# Designing a minibinder against a HicA family toxin

The target is a HicA family toxin of a type II toxin-antitoxin system, from an unclassified Hyphomicrobiales bacterium.

Target sequence, possibly one domain of the protein: MRGNPRADWTINDIKRVCNQIGLTCASPTRGSHYVVSGPLCEGALTIPFRRPIKPIYIKNFVNLAEMHIQKASETENAQNGKEGR

Starting minibinder, 77 residues: SPPFHDFGLYEDGKFNFDGFTRFFERAMGLLAPLLARMILMLASEAVKEHPKNFSDEQIQTIKDYIKRVEELEKELQ

In silico complex, binder last:
Amino acid sequence: MRGNPRADWTINDIKRVCNQIGLTCASPTRGSHYVVSGPLCEGALTIPFRRPIKPIYIKNFVNLAEMHIQKASETENAQNGKEGR
Amino acid sequence: SPPFHDFGLYEDGKFNFDGFTRFFERAMGLLAPLLARMILMLASEAVKEHPKNFSDEQIQTIKDYIKRVEELEKELQ
Repeated sequence: MRGNPRADWTINDIKRVCNQIGLTCASPTRGSHYVVSGPLCEGALTIPFRRPIKPIYIKNFVNLAEMHIQKASETENAQNGKEGR
Repeated sequence: SPPFHDFGLYEDGKFNFDGFTRFFERAMGLLAPLLARMILMLASEAVKEHPKNFSDEQIQTIKDYIKRVEELEKELQ
């Protein structure tokens, strides 16, 4: 199949998406991984220090991103409908 | 529910084309072309793994989506 999308993902790509949608991507002082988390998500995703990032981690990241976006939308709707200023 | 597995893009272990199109459109609406490219990468891998599960129209949709992401990236430059 021609026209395959980009497949060489890096952690900078992850960080850019995180900044756009409100997730956090950080590395602990001691470790060989990044941690992706967000205030609306109860779990965290661990991504090893590797270049490029293996597709399974991209899949897991995309799933986390979808959940975050869905929860952000639900929170905004609930605040708009039940705003108690 | 599993927050980091098969959400939206997969249903019962099978690629969900309708979920894919909905999520792609949400990423484009958020002006997040890199997320859209990640979504497209997963769709492309699903086609490579099980090409007979995809119609010619679905494959053309994926190709059209690639062009839309490229256009959005130019607009955001």

The site is mostly helical. The binder's second helix lays L34, L35, M38, M41 and L42 across a largely hydrophobic surface that includes target W9, V17, I58, F61 and V62. Its first helix and the preceding loop meet a more polar patch around target E66, I69 and Q70.

The structures and every gain or loss in binding are computed predictions, with no measurement to confirm them. Each round mutates the template, meaning the best design so far. Residues belong to the binder unless marked as the target's.

## Round 1: F7N + M38H

Loop residue F7 rests on target E66 and M67, while M38, in helix 2, sits among target W9, D13, I58, F61 and V62. The pair is predicted to render the binder far less potent at binding, so the template stays.

The variant cannot be placed reliably on the target. Both mutations put polar groups into packing positions, and histidine probably suits the greasy hollow less than flexible methionine does.

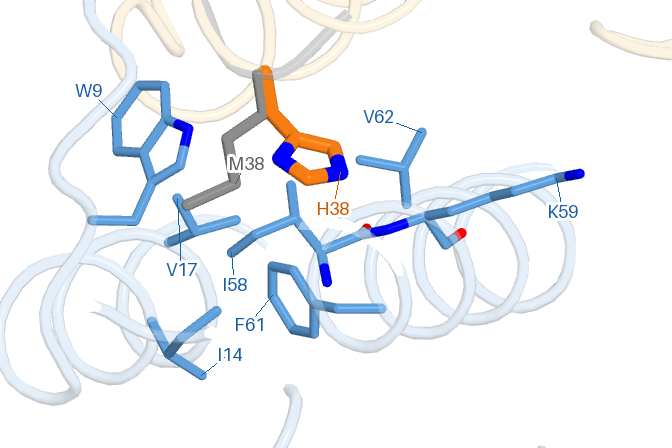
M38H, overlaid on the template's pose, with the old side chain gray, the new one orange and target residues including W9, I58, F61 and V62 blue. In every panel, a dashed line is a polar contact in that particular model; the text goes by what most predictions agree on, which may be fewer bonds.

## Round 2: A32G + L35F

A32, in a loop, grazes target Q20, and L35, in helix 2, lies against target V17. Here is what these mutations do: they lower predicted affinity, and both are dropped.

F35 reaches target V62 and A65 as well as V17, but the binder shifts. The ring may be too bulky for the original fit, or glycine may loosen the loop. Touching more residues need not mean fitting better.

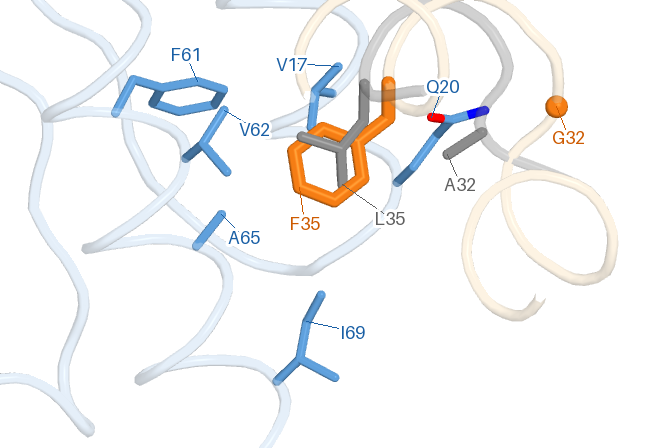
L35F + A32G beside target V17, Q20, V62 and A65.

## Round 3: M38A + L42A

M38 fills the hollow between target W9 and V62, and L42, one turn along, contacts target K59 and V62. With both mutations, the binder is expected to bind much less tightly. The template is unchanged.

A38 only brushes target W9 and V62, A42 makes no lasting contact, and the binder moves. Alanine favors helices, so lost hydrophobic packing is a likelier cause than a broken helix.

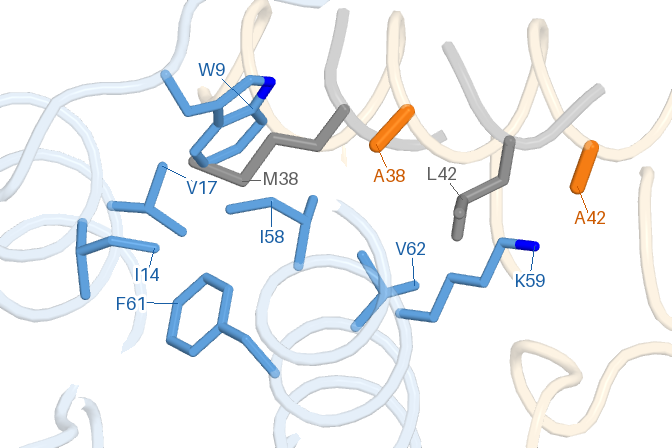
M38A + L42A facing target W9, I58, K59, F61 and V62.

## Round 4: F23A + L35A + I59K

F23, in helix 1, covers target V62 and E66. L35 meets target V17, and I59, in helix 3, has no regular partner on the target. Predicted affinity after these mutations is sharply reduced, and none is kept.

No dependable bound arrangement emerges. The alanines remove nonpolar surface from both interface helices, and K59 might also disturb the binder's fold.

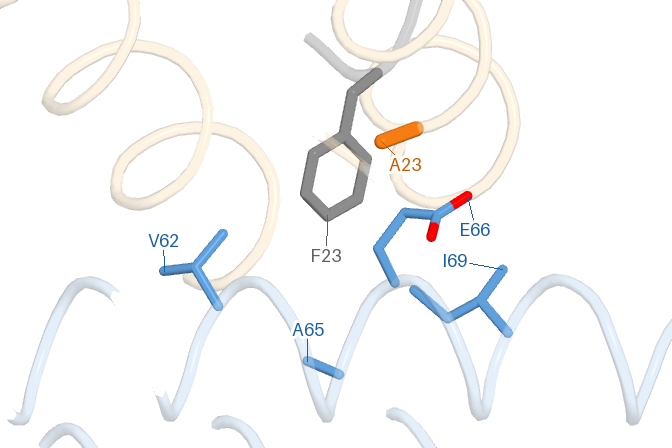
F23A with target V62, A65, E66 and I69.

## Round 5: Y10Q + R26I + R37V

Loop residue Y10 leans on target K59, R26 in helix 1 hydrogen-bonds to target Q70, and R37 in helix 2 lies against target W9. The variant's modelled interaction loses strength against the template, which stays.

Q10 lets go of the target, I26 merely skims target I69, and V37 still meets target W9. Losing the tyrosine's packing or either arginine's reach could be responsible.

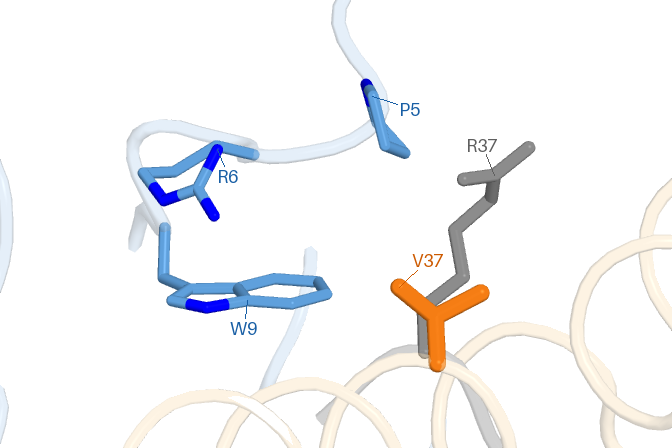
R37V near target P5, R6 and W9.

## Round 6: F23L + P33N + L42E

F23 contacts target V62 and E66, L42 contacts target K59 and V62, and P33, early in helix 2, has no stable contact. These mutations are predicted to leave the binder about as potent at binding as before, and are not adopted.

L23 and E42 both lose target V62, keeping target E66 and K59 respectively, while N33 grazes target Q20. A new hydrogen bond from the G8 backbone to target E66 may offset the lost packing, and the nearby target lysine may make glutamate tolerable.

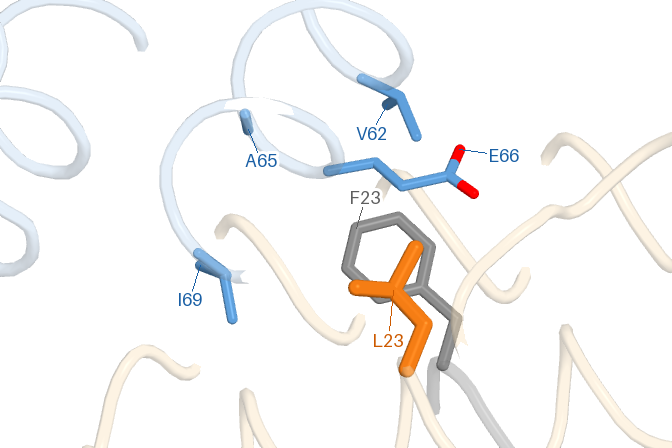
F23L opposite target V62, A65, E66 and I69.

## Round 7: F4Y + G8R + F23Y

In the opening loop, F4 brushes target N63 and its neighbors, and G8 brushes target E66. The F23 ring rests on target V62 and E66. With these mutations, the binder is expected to bind more tightly, and it becomes the template.

Y23 keeps that packing and adds hydrogen bonding to the backbone of target V62 and E66. The R8 backbone bonds to target E66, R26 bonds to target S73, and Y4 has no persistent contact. Adding a hydroxyl without sacrificing the ring plausibly helps, though this round does not isolate it.

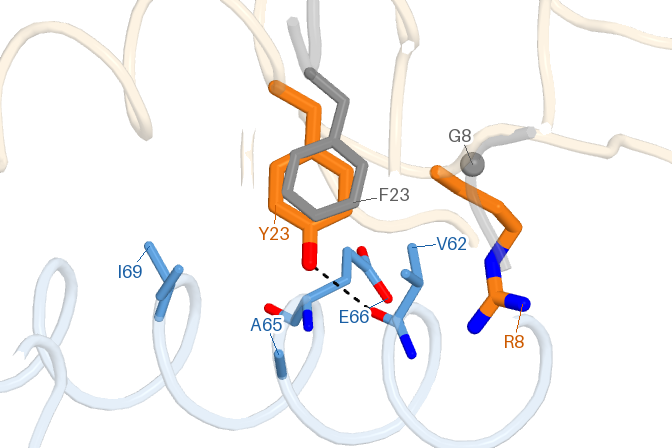
F23Y + G8R with target V62, A65, E66 and I69.

## Round 8: S1T + H5V

Both positions are in the opening loop, where S1 lightly touches target E74 and H5 holds no contact. The computed effect of this pair is to lower affinity, so it is discarded.

T1 sits free of the target, V5 grazes target E66, and F7 loses a contact with target Q70. The β-branched side chains may reshape the loop, but the contacts explain little.

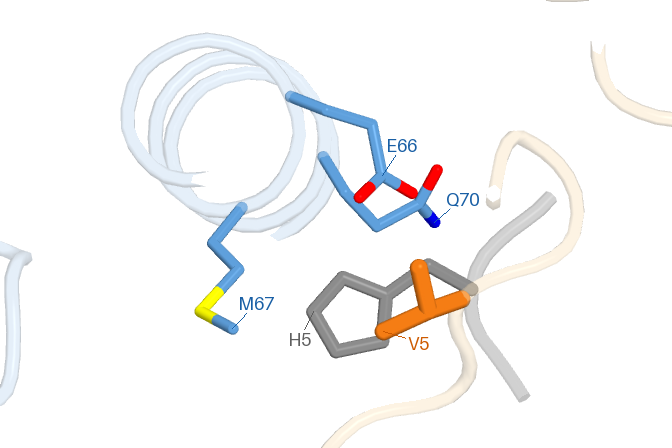
H5V near target E66, M67 and Q70.

## Round 9: S1T + R37E

S1 skims target E74, and R37 lies against target W9. Predicted affinity after these mutations is reduced, and the template stands.

E37 forms a salt bridge with target R2, contacts target P5, R6 and W9, and hydrogen-bonds to the target R6 backbone. E70 also pairs with target R2, but M38 loses target V62. Exposed salt bridges may not repay poorer central packing. S1T, shared with round 8, could also be the cause.

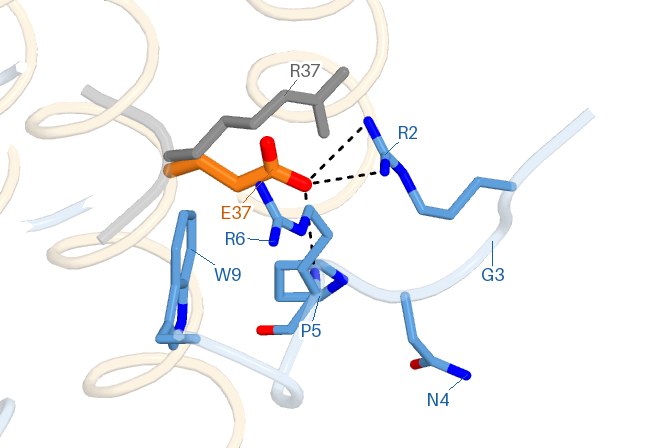
R37E among target R2, P5, R6 and W9.

## Round 10: L30G + R37Y + E70A

L30, in helix 1, presses on target I69, R37 meets target W9, and E70, in helix 3, just reaches target G3. The modelled interaction loses a great deal of strength against the template, which is retained.

Y37 contacts target P5 and W9, while G30 and A70 have no lasting partners. Glycine is a reasonable suspect, since it removes a hydrophobic contact and tends to destabilize helices.

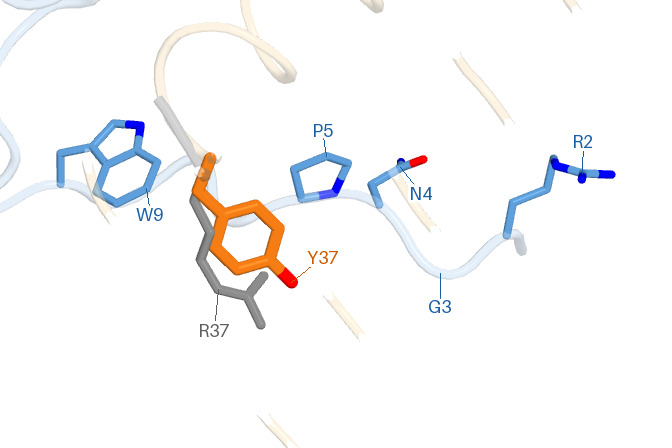
R37Y beside target G3, P5 and W9.

## Round 11: L9I + L34W

Loop residue L9 grazes target V62, and L34, in helix 2, lies across target D13 and R16. The pair is predicted to render the binder much less potent at binding, and is dropped.

Both new residues keep the old partners, while M38 gains target I14 and F7 loses target Q70. Tryptophan may be too large here, but these small changes do not explain so large a loss.

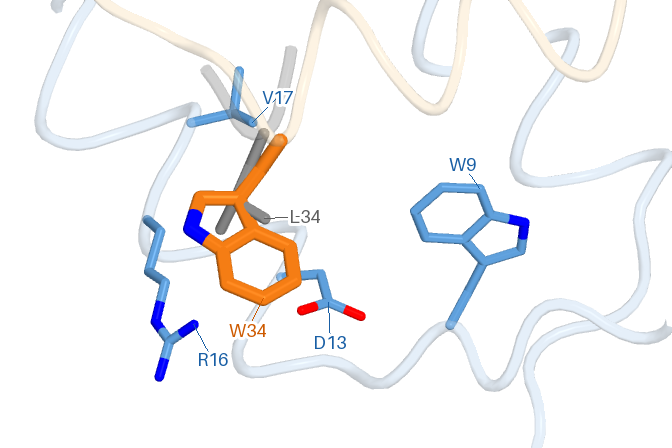
L34W with target W9, D13, R16 and V17.

## Round 12: I39L + L42F + Q77E

In helix 2, I39 brushes target V62 and L42 rests on target K59 and V62. Terminal Q77 has no stable contact. Together the mutations lower predicted affinity, and none is carried forward.

F42 trades target V62 for I58, while the contacts at 39 and 77 are unchanged. R26 gains a bond to target Q70, but F7 loses that residue and R8 its bond to target E66. The larger ring may nudge the binder out of its fit.

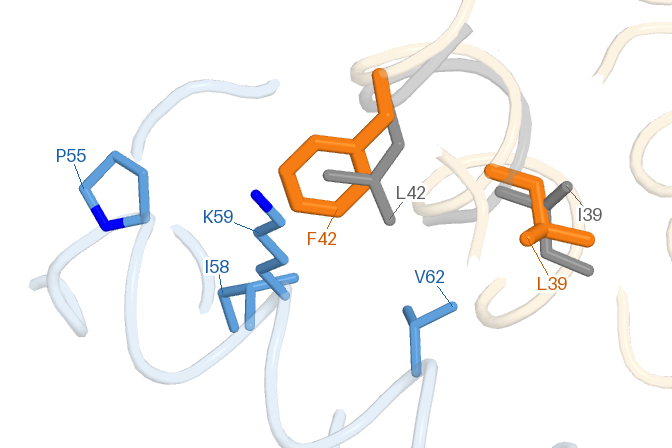
L42F + I39L facing target P55, I58, K59 and V62.

## Round 13: Y23R + R37V

Y23 both packs against and hydrogen-bonds to target V62 and E66, and R37 contacts target W9. With these mutations, the binder is expected to bind far less tightly. The template stays.

R23 retains only packing on target E66, and V37 still meets target W9. R26 gains a salt bridge to target E66, but F7 and R8 lose their hold there. Flexible, charged arginine probably cannot replace a ring over target V62, although R37V may contribute.

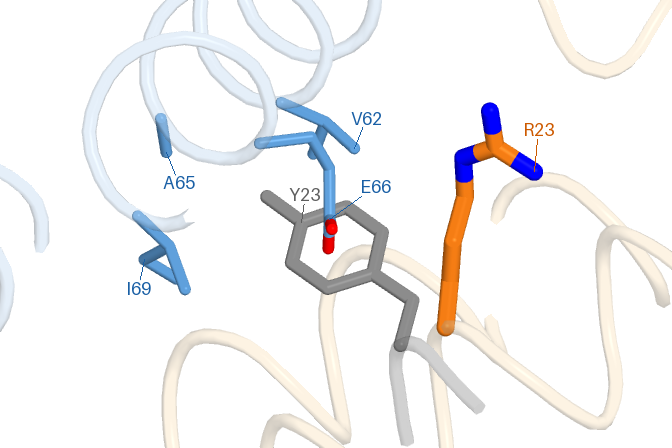
Y23R opposite target V62, A65, E66 and I69.

## Round 14: L34F + R37K

L34 lies on target D13 and R16, with R37 one turn away on target W9. Computed affinity after this pair is reduced, so neither is kept.

The new residues keep the same partners, yet hydrogen bonds from R8 to target E66 and from R26 to target S73 disappear. As in round 11, an aromatic residue at 34 may subtly alter how the binder sits.

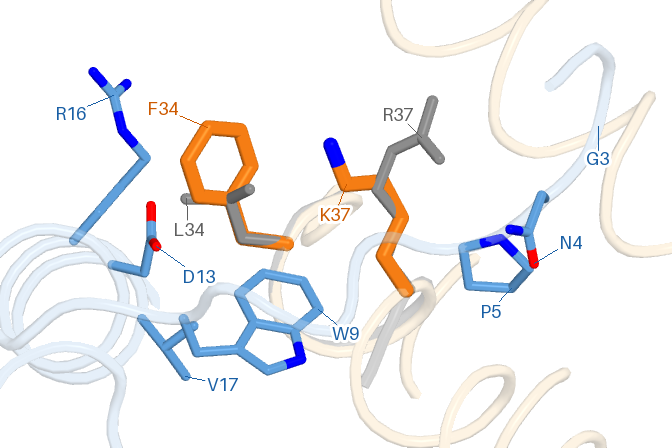
L34F + R37K near target W9, D13 and R16.

## Round 15: R8Q + E73R

R8 bonds through its backbone to target E66, and E73, in helix 3, has no regular contact. The modelled interaction roughly keeps the strength of the template, which remains in place.

Q8 makes the same bond, and R73 stays unengaged. A backbone bond needs no particular side chain, which probably explains the tolerance.

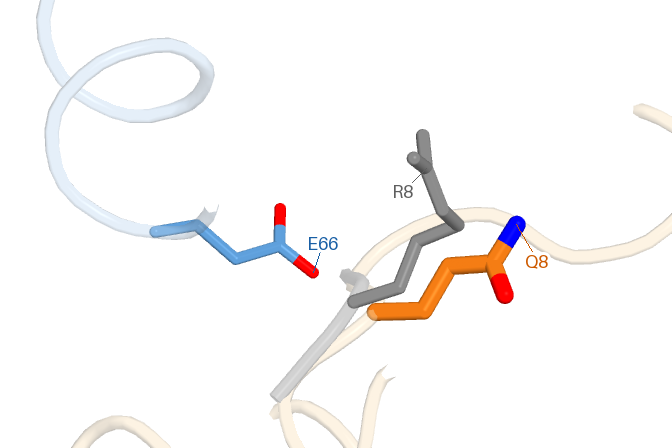
R8Q beside target E66.

## Round 16: Y23M + L35V

Y23 packs and hydrogen-bonds at target V62 and E66, and L35 contacts target V17. The pair is predicted to render the binder far less potent at binding, and is set aside.

Both keep their packing partners, but M23 lacks tyrosine's hydrogen bonds. R8 loses its bond too, and R26 switches from target S73 to E66 and Q70. The missing hydroxyl and valine's shorter reach may both matter.

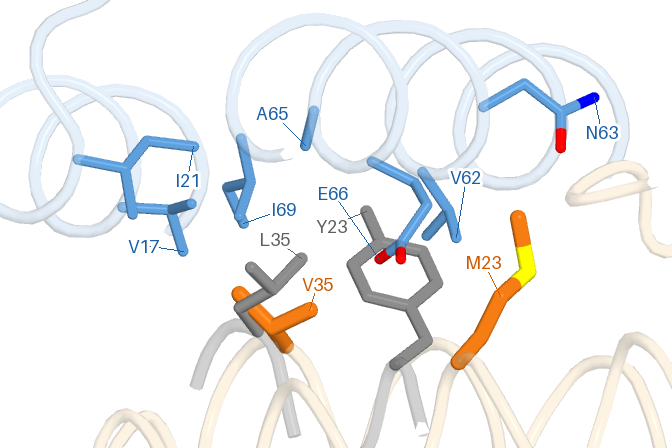
Y23M + L35V with target V17, V62, A65 and E66.

## Round 17: F7M + R26V

Loop residue F7 rests on target E66 and Q70, while R26 lies against target I69 and hydrogen-bonds to target S73. Here is what these mutations do: they raise predicted affinity, and the variant becomes the template.

M7 contacts target E66 and I69, V26 only skims target I69, and R8 loses its backbone bond. Flexible methionine may settle into room the arginine leaves, though the contacts alone do not explain the gain.

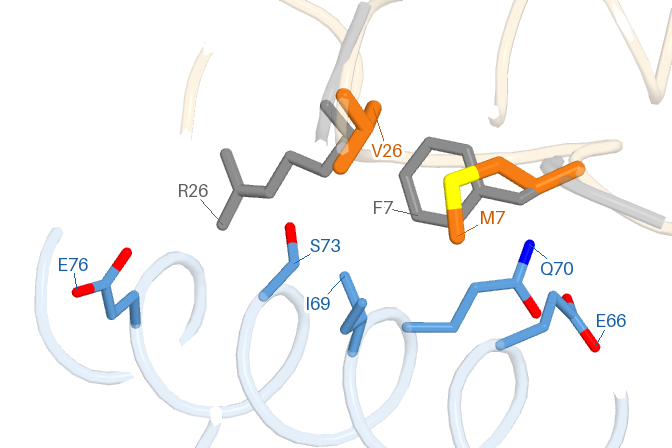
F7M + R26V near target E66, I69, Q70 and S73.

## What this target wants from a binder

The best design overall carries F4Y + F7M + G8R + F23Y + R26V. Its interface is modelled with confidence, and it is predicted to bind more tightly than the start.

Final sequence: SPPYHDMRLYEDGKFNFDGFTRYFEVAMGLLAPLLARMILMLASEAVKEHPKNFSDEQIQTIKDYIKRVEELEKELQ

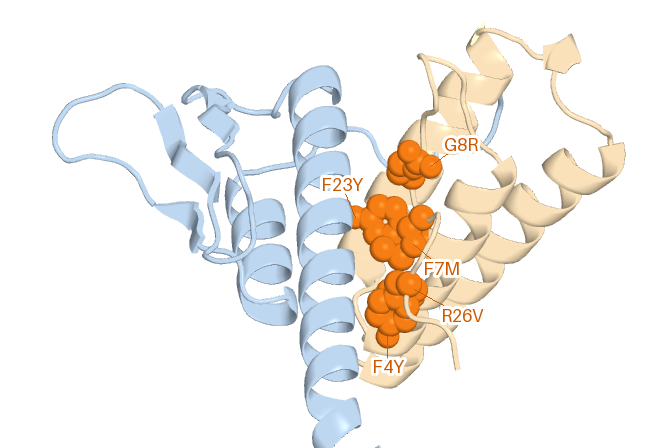
The final complex, with the target pale blue, the binder pale orange and side chains that differ from the start as orange spheres.

Because mutations always come in groups, preferences at single positions are inferences. The predictions favor a nonaromatic, hydrophobic face on helix 2: M38 among target W9, I58, F61 and V62, M41 beside it, and leucines at 34 and 35. Position 42 appears to accept leucine or glutamate next to target K59. Arginine is the safest choice at 37, since every variant replacing it fares worse.

On helix 1, they favor tyrosine at 23, combining packing with backbone hydrogen bonding at target V62 and E66, and L30 against target I69. That target isoleucine also receives M7, favored together with a small V26, and Y4, whose backbone bonds to target Q70 in the final model. Position 8 takes arginine or glutamine.

The predictions argue against small or polar residues at 38, aromatic rings at 34, 35 or 42, and trimming the side chains at 30 or 35. They also give no reason to trade central packing for extra salt bridges at the rim.